Student: The target is a DUF559 domain-containing protein from Actinomycetes, possibly just one domain of it: MALENEKYVLDLCDEVLGQPARRQHRFDGLLGDPSPKTGRQVKLPVDAYWPDLKLIVEFYERQHSESVKHFDKPDVMTVSGVHRGIQRAIYDQRRFDYAKEHGLTVIAIEMKEFTVVKKKIVPNDTSDIKIVKKHLAAFLK

The starting binder is a nanobody, numbered sequentially along its chain: QVQLVESGGGLVQAGGSLRLSCAASGSIFSSNVVGWYRQAPGKQRELVAAIDGDNDKYYADSVKGRFTLSRDNAKNTVYLQMNSLKPEDTAVYYCNVLGRGEYWGQGTQVTVSS

Backbone model:
């Protein structure tokens, strides 16, 4: 379900830009926090990367809803001892910082900008393409 | 478009206290993670503290126990209470919404004299 919404929006970005992204791309220098048990760091993926355009697009579907806790579950802490929602936000900002350091642009497109029913985007090509074109305006030539 | 404005910086002696404010022009704190960063001259900007809409908090190890976040949703403001200040806390302090921060404001200068 979440992957299907992301795929829909990123497919529109490919169409609008006229070229496909590298999906789930990992840069060598863009790392998560070390595991306290192993010291191991994993590379953080970006949702879509167009190398020729120096462009990263991130699809955000969960920032507001990830703050909502299931009543019967405790907050889930990351391996770094940080609340999961805060850790995700830290990693989201780390992607912006990495991009700035390396001459890349990050554009975040949020699911709430689309019509959503039962956690799914209801496709409306006319309005959805306008949303995507507005975000990508600097890259449309 | 919601803007964030930092205030409350100043000059203090080591061991002193300051309270920084991050005021938003609209209601954003219940649905976003807001963080305080600091940048000393010649150093990279570092995350110091962060708070989410459910009042969960993060503190960097260097400030844990000395700095305290709080939030007033009615005033659209996040506060950073800084106690037991040290000269190494000297920096420009910025607030921003994490994951949207390609632009940073002027910040607010904190200077801690020895």
């Amino acid at each position: 379900m979440a992957l299907e919404n992301e795929k829909y929006v990123l497919d529109l970005c490919d169409e609008v830009l006229g070229q496909p992204a590298r999906r789930q791309h990992r840069f060598d220098g863009l790392l998560g926090d070390p595991s306290p048990k192993t010291g191991r760091q994993v590379k953080l993926p970006v949702d879509a990367y167009w190398p020729d355009l120096k462009l990263i697009v991130e699809f955000y579907e969960r920032q507001h809803s990830e703050s909502v806790k299931h009543f019967d579950k405790p907050d889930v802490m990351t391996v770094s001892g940080v609340h999961r929602g805060i850790q995700r936000a830290i990693y989201d900002q780390r992607r912006f910082d990495y991009a700035k350091e390396h001459g890349l642009t990050v554009i975040a497109i949020e699911m709430k900008e689309f019509t959503v029913v039962k956690k799914k985007i209801v496709p409306n090509d006319t309005s959805d393409i306008k949303i995507v074109k507005k975000h990508l305006a600097a890259f449309l030539k | 478009q919601v803007q964030l404005v930092e205030s409350g910086g100043g000059l203090v002696q080591a061991g002193g206290s300051l309270r920084l404010s991050c005021a938003a022009s609209g209601s954003i704190f219940s649905s976003n993670v807001v963080g305080w960063y600091r940048q000393a001259p010649g150093k990279q900007r570092e995350l110091v503290a962060a708070i989410d809409g459910d009042n969960d908090k993060y503190y960097a190890d260097s400030v844990k126990g000395r700095f305290t976040l709080s939030r007033d949703n009615a005033k659209n403001t996040v506060y950073l209470q800084m106690n037991s200040l040290k000269p190494e806390d000297t920096a420009v302090y910025y607030c921003n919404v994490l994951g949207r921060g390609e632009y940073w404001g002027q910040g607010t200068q904190v200077t801690v004299s020895s």

Where do they meet?

Tutor: The site centres on a helical stretch of the target from Ile86 to Lys100, with Val82 and His83 in a nearby loop and Tyr60 and Glu110 on strands. The binder's CDR1 and CDR2 lie around the target's Ile86, while CDR3 reaches Gln93, Phe96 and the strands. All structures and binding outcomes here are predictions from modelled complexes, not measurements. Each variant is built on and compared with the best design so far, called the reference.

Student: The binder's Asp52, in CDR2, rests against the target's Ile86. What does D52T do?

Tutor: It is computed to be strongly unfavorable, and no reliable pose emerges. Threonine branches close to the backbone, which may suit this spot poorly, but there are no dependable contacts to check.

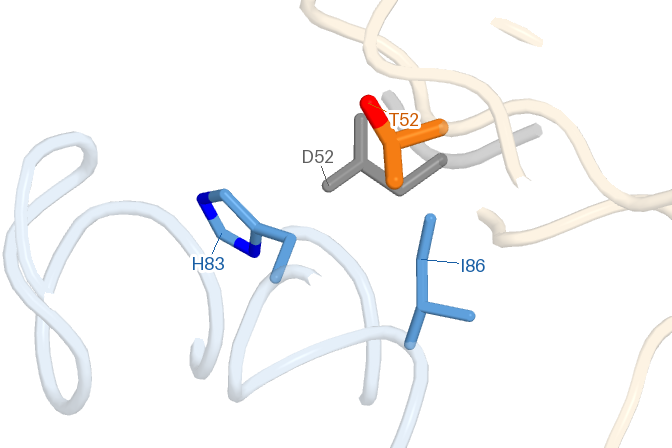
D52T beside the target's His83 and Ile86, with the old side chain gray, the new one orange and target residues blue. The close-ups each come from a single predicted structure, whose polar contacts are dashed; the text goes by what most predictions agree on, which may be fewer bonds.

Student: What about S31E together with D52N? Ser31, in CDR1, only grazes the target's Gln63 and His64.

Tutor: The pair is a predicted gain and becomes the reference. Glu31 forms a salt bridge with the target's Lys112, while Asn52 keeps the contact with Ile86. The new charge pair may help, as may losing a charge beside a hydrophobic residue, but neither change can be credited alone.

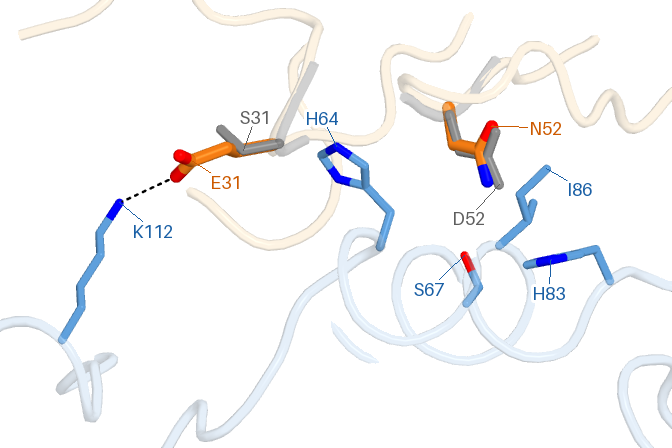
S31E and D52N with the target's His64, Ser67, His83, Ile86 and Lys112.

Student: Gly53, in CDR2, has no lasting contact with the target. How does G53E fare?

Tutor: It is predicted to be neutral. The glutamate finds no regular partner either, so Gly53 stays.

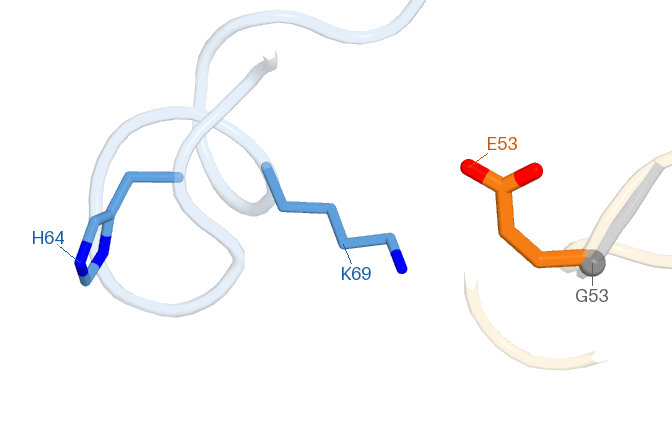
G53E with the target's His64 and Lys69.

Student: And V97L, in CDR3, where the valine just brushes the target's Gln93?

Tutor: It ranks about level with the reference and is not kept. Leucine makes the same marginal contact, so its extra carbon seems to add little.

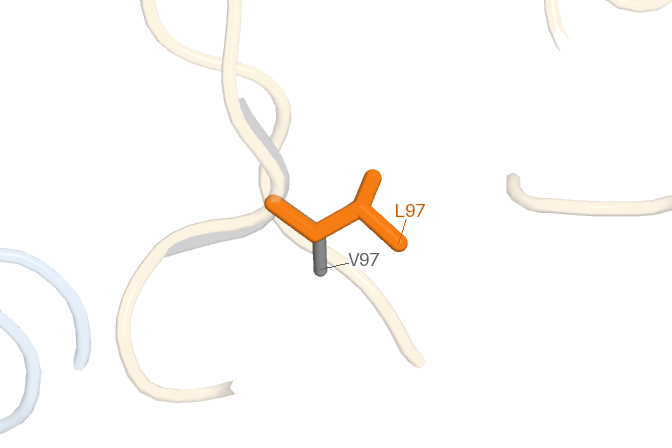
V97L, with no target residue near enough to draw.

Student: Lys57, in CDR2, is at the fringe of the target's Ile86. What happens with K57S?

Tutor: The prediction hardly moves, and the reference stands. Serine grazes Ile86 too, suggesting that lysine's length and charge matter little here.

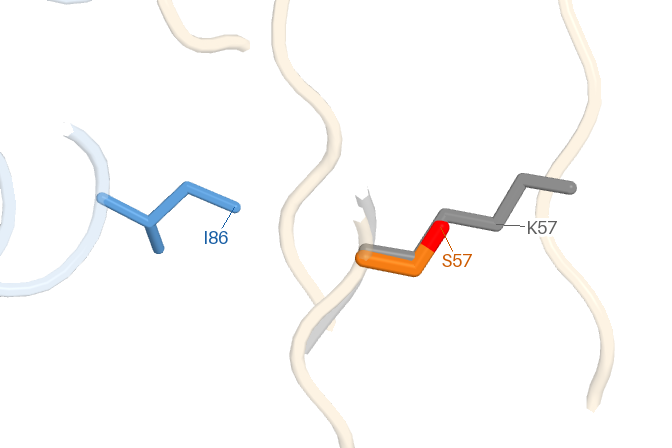
K57S beside the target's Ile86.

Student: Take V33N with G99H. In CDR1, Val33 sits against the target's His64, Ile86 and Ala89. In CDR3, Gly99 hydrogen-bonds through its backbone to the target's Tyr60 and Gln93.

Tutor: That is a large predicted loss, and the binder shifts. Asn33 now meets the target's Ser67 and the backbone of Val68. His99 keeps the Tyr60 bond, adds one to Asp92 and lies against His64, Arg88 and Ala89. CDR2 finds new partners around the target's Phe71, but the links from Glu31 to Lys112 and from Asp56 to His83 disappear. Either a polar group on the hydrophobic patch or bulk at position 99 could be responsible.

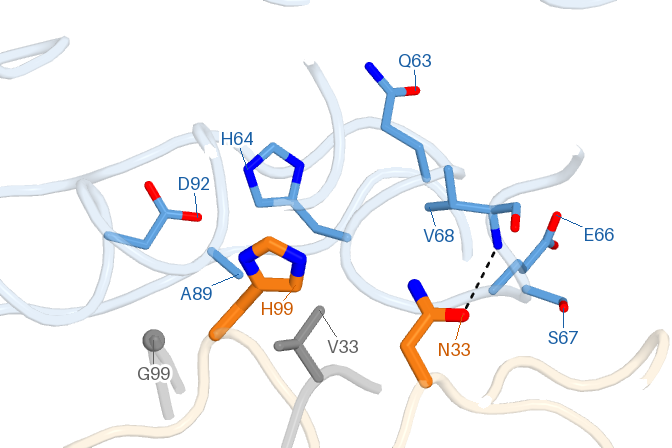
G99H and V33N with target residues including His64, Ser67, Val68, Ala89 and Asp92.

Student: What if G99P alone replaces that hydrogen-bonding glycine?

Tutor: It comes out behind in the prediction. Proline presses against the target's Tyr60, Asp92, Gln93 and Phe96, but both backbone bonds at this position go. The binder's Arg100 gains a backbone bond to Gln93 while losing its salt bridge to Glu110, and Glu31 loses Lys112. Proline has no amide hydrogen and restricts the backbone, which probably disturbs the loop's fit.

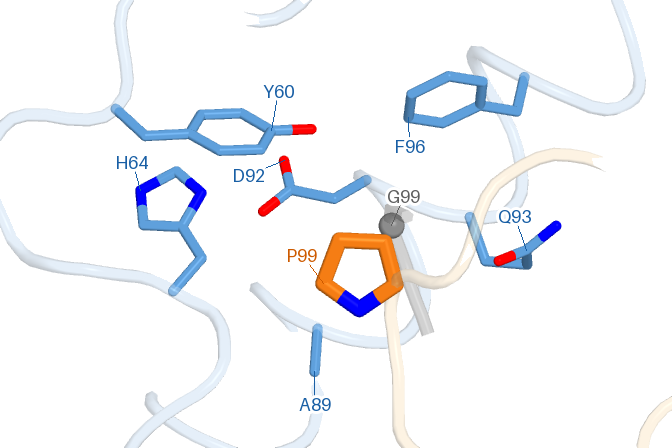
G99P with target residues including Tyr60, Asp92, Gln93 and Phe96.

Student: Further along CDR3, Glu102 leans on the target's Lys100 in the reference. What about E102P?

Tutor: This change is predicted to be beneficial and is carried forward. Pro102 contacts both Phe96 and Lys100, and the binder's framework Trp104 now reaches Gln93. The ring plausibly offers a compact nonpolar surface to Phe96 while steadying the loop.

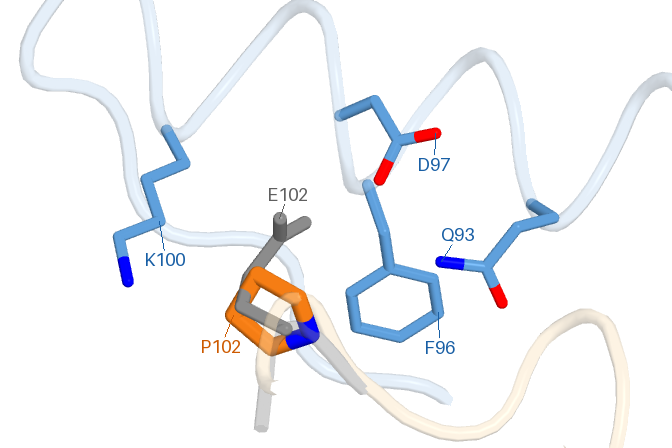
E102P with the target's Gln93, Phe96, Asp97 and Lys100.

Student: Back in CDR2, Tyr58 lies against the target's Val82. How does Y58Q compare?

Tutor: It ranks higher and gives the new reference. Gln58 touches Val82 and Ile86 and hydrogen-bonds to the backbone of His83. Elsewhere, Trp104 gains packing and a hydrogen bond with the target's Asp97. A flexible side chain with an amide tip seems suited to a loop offering both nonpolar side chains and exposed backbone.

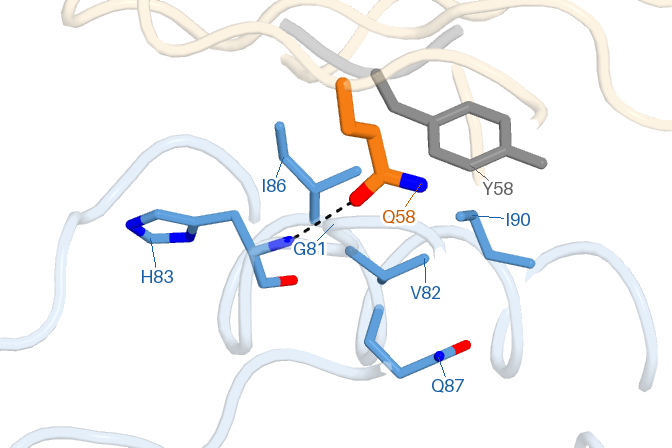
Y58Q with target residues including Val82, His83 and Ile86.

Student: Its neighbour Tyr59 makes no consistent target contact. And Y59V?

Tutor: Neither gain nor loss is predicted. Valine also stays out of the interface, and the tyrosine is retained.

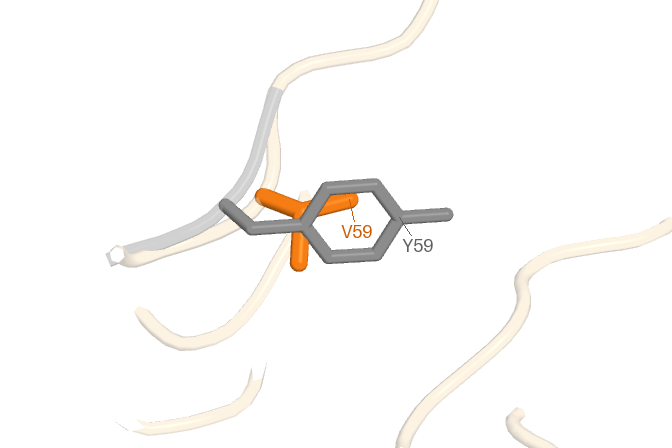
Y59V, with no target residue within drawing range.

Student: Leu98, in CDR3, nestles against the target's Ala89, Ile90 and Gln93. What does L98M do?

Tutor: It is computed to be unfavorable. Methionine keeps Ala89 and Ile90 but misses Gln93, and the binder's Val33 loses its contact with Ile86. Leucine's branched shape probably fits this helix surface better.

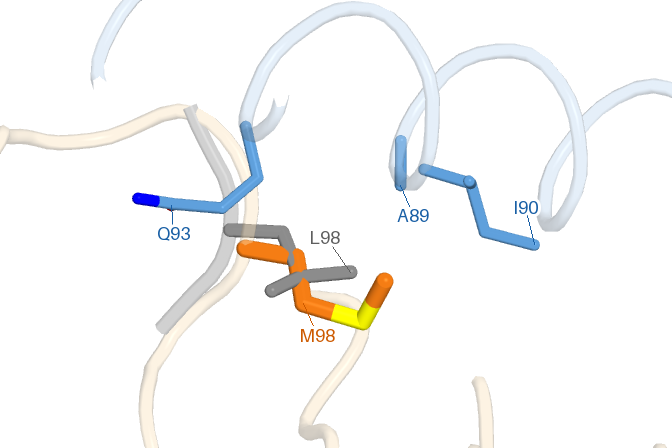
L98M with the target's Ala89, Ile90 and Gln93.

Student: Gly101, in the same loop, makes a backbone hydrogen bond to the target's Gln93. How about G101D?

Tutor: The variant ranks lower. That bond survives, so the contacts don't explain the drop. The loop may prefer glycine's conformational freedom.

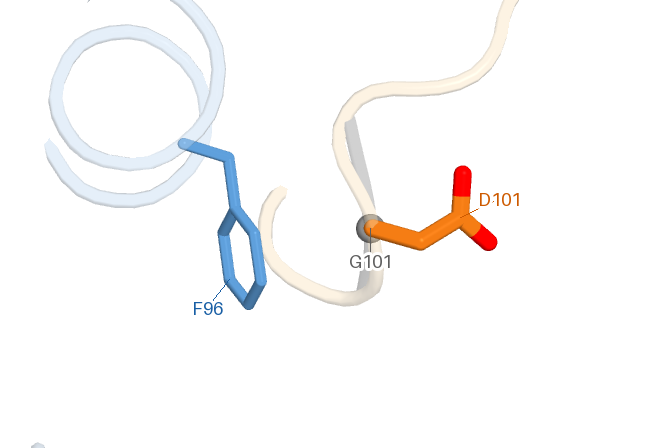
G101D near the target's Phe96.

Student: And G99F, at the glycine bonded to the target's Tyr60 and Gln93?

Tutor: It is predicted to be severely deleterious. The pose moves, Phe99 has no stable contact, and Leu98 leaves Ala89, Ile90 and Gln93 for Asp92. New links from the binder's Arg45 to Asp97 and its Asn96 to Gln93 do not compensate. Together with histidine and proline, this suggests little room for a side chain here.

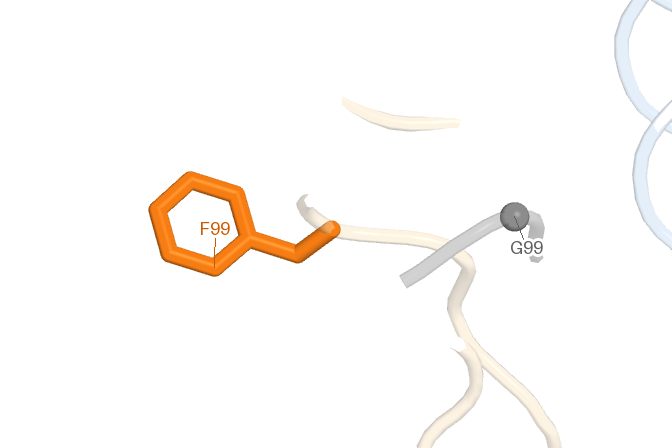
G99F, with the old binder laid onto the new pose and no target residue close enough to show.

Student: Pro102 rests on the target's Phe96 and Lys100. What happens with P102L?

Tutor: It falls far behind in the prediction, with no trustworthy pose. Since glutamate was workable and proline better, hydrophobicity alone seems insufficient. Proline's compactness or backbone constraint may be what counts.

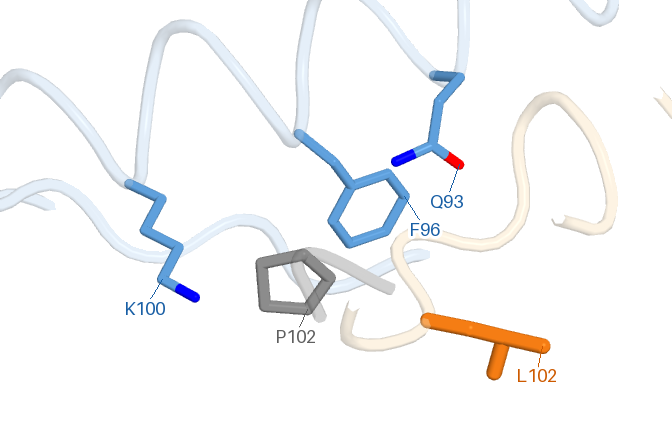
P102L laid onto the earlier design's pose, with the target's Gln93, Phe96 and Lys100.

Student: What about D56A with L98R? Asp56, in CDR2, touches the target's His83, and Leu98 covers Ala89, Ile90 and Gln93.

Tutor: The predicted loss is large, and the binder has no well-defined placement. Arginine would bring a charge onto a largely nonpolar patch, and alanine could lose His83, but their effects cannot be separated.

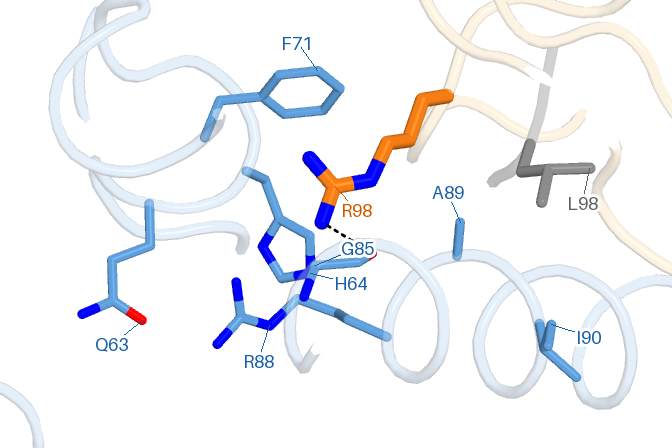
L98R with target residues including Arg88, Ala89 and Ile90.

Student: Which design is best overall?

Tutor: The one carrying S31E, D52N, Y58Q and E102P, which ranks far above the start and has a confidently predicted interface: QVQLVESGGGLVQAGGSLRLSCAASGSIFSENVVGWYRQAPGKQRELVAAINGDNDKQYADSVKGRFTLSRDNAKNTVYLQMNSLKPEDTAVYYCNVLGRGPYWGQGTQVTVSS

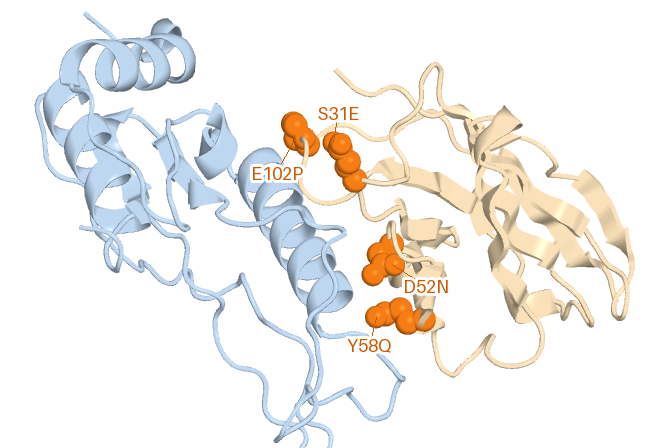
The whole final complex, target pale blue and binder pale orange, with side chains that differ from the start as orange spheres.

Student: So what does this target want from a binder?

Tutor: The predictions favor nonpolar cover for the target's Ile86, Ala89 and Ile90, supplied by the binder's Val33, Leu47 and Leu98. In CDR3, they favor glycines at 99 and 101, whose backbones engage Gln93 and, for Gly99, Tyr60. Arg100 pairs with the target's Glu110, Pro102 meets Phe96 and Lys100, and the framework's Trp104 adds Gln93 and Asp97.

Toward the target's loops, polar side chains fit: Gln58 and Asp56 at His83, Asp54 at Ser67, and Lys64 at the backbone of Ser80. Glu31 and Asn52 are favored as a pair, though the Lys112 salt bridge is not among the final model's main contacts. Binder positions 53, 57, 59 and 97 tolerate the single change tried at each. The predictions argue against threonine at 52, methionine at 98, bulk or proline at 99, aspartate at 101 and leucine at 102 and, less conclusively, against polar or charged replacements for Val33 and Leu98.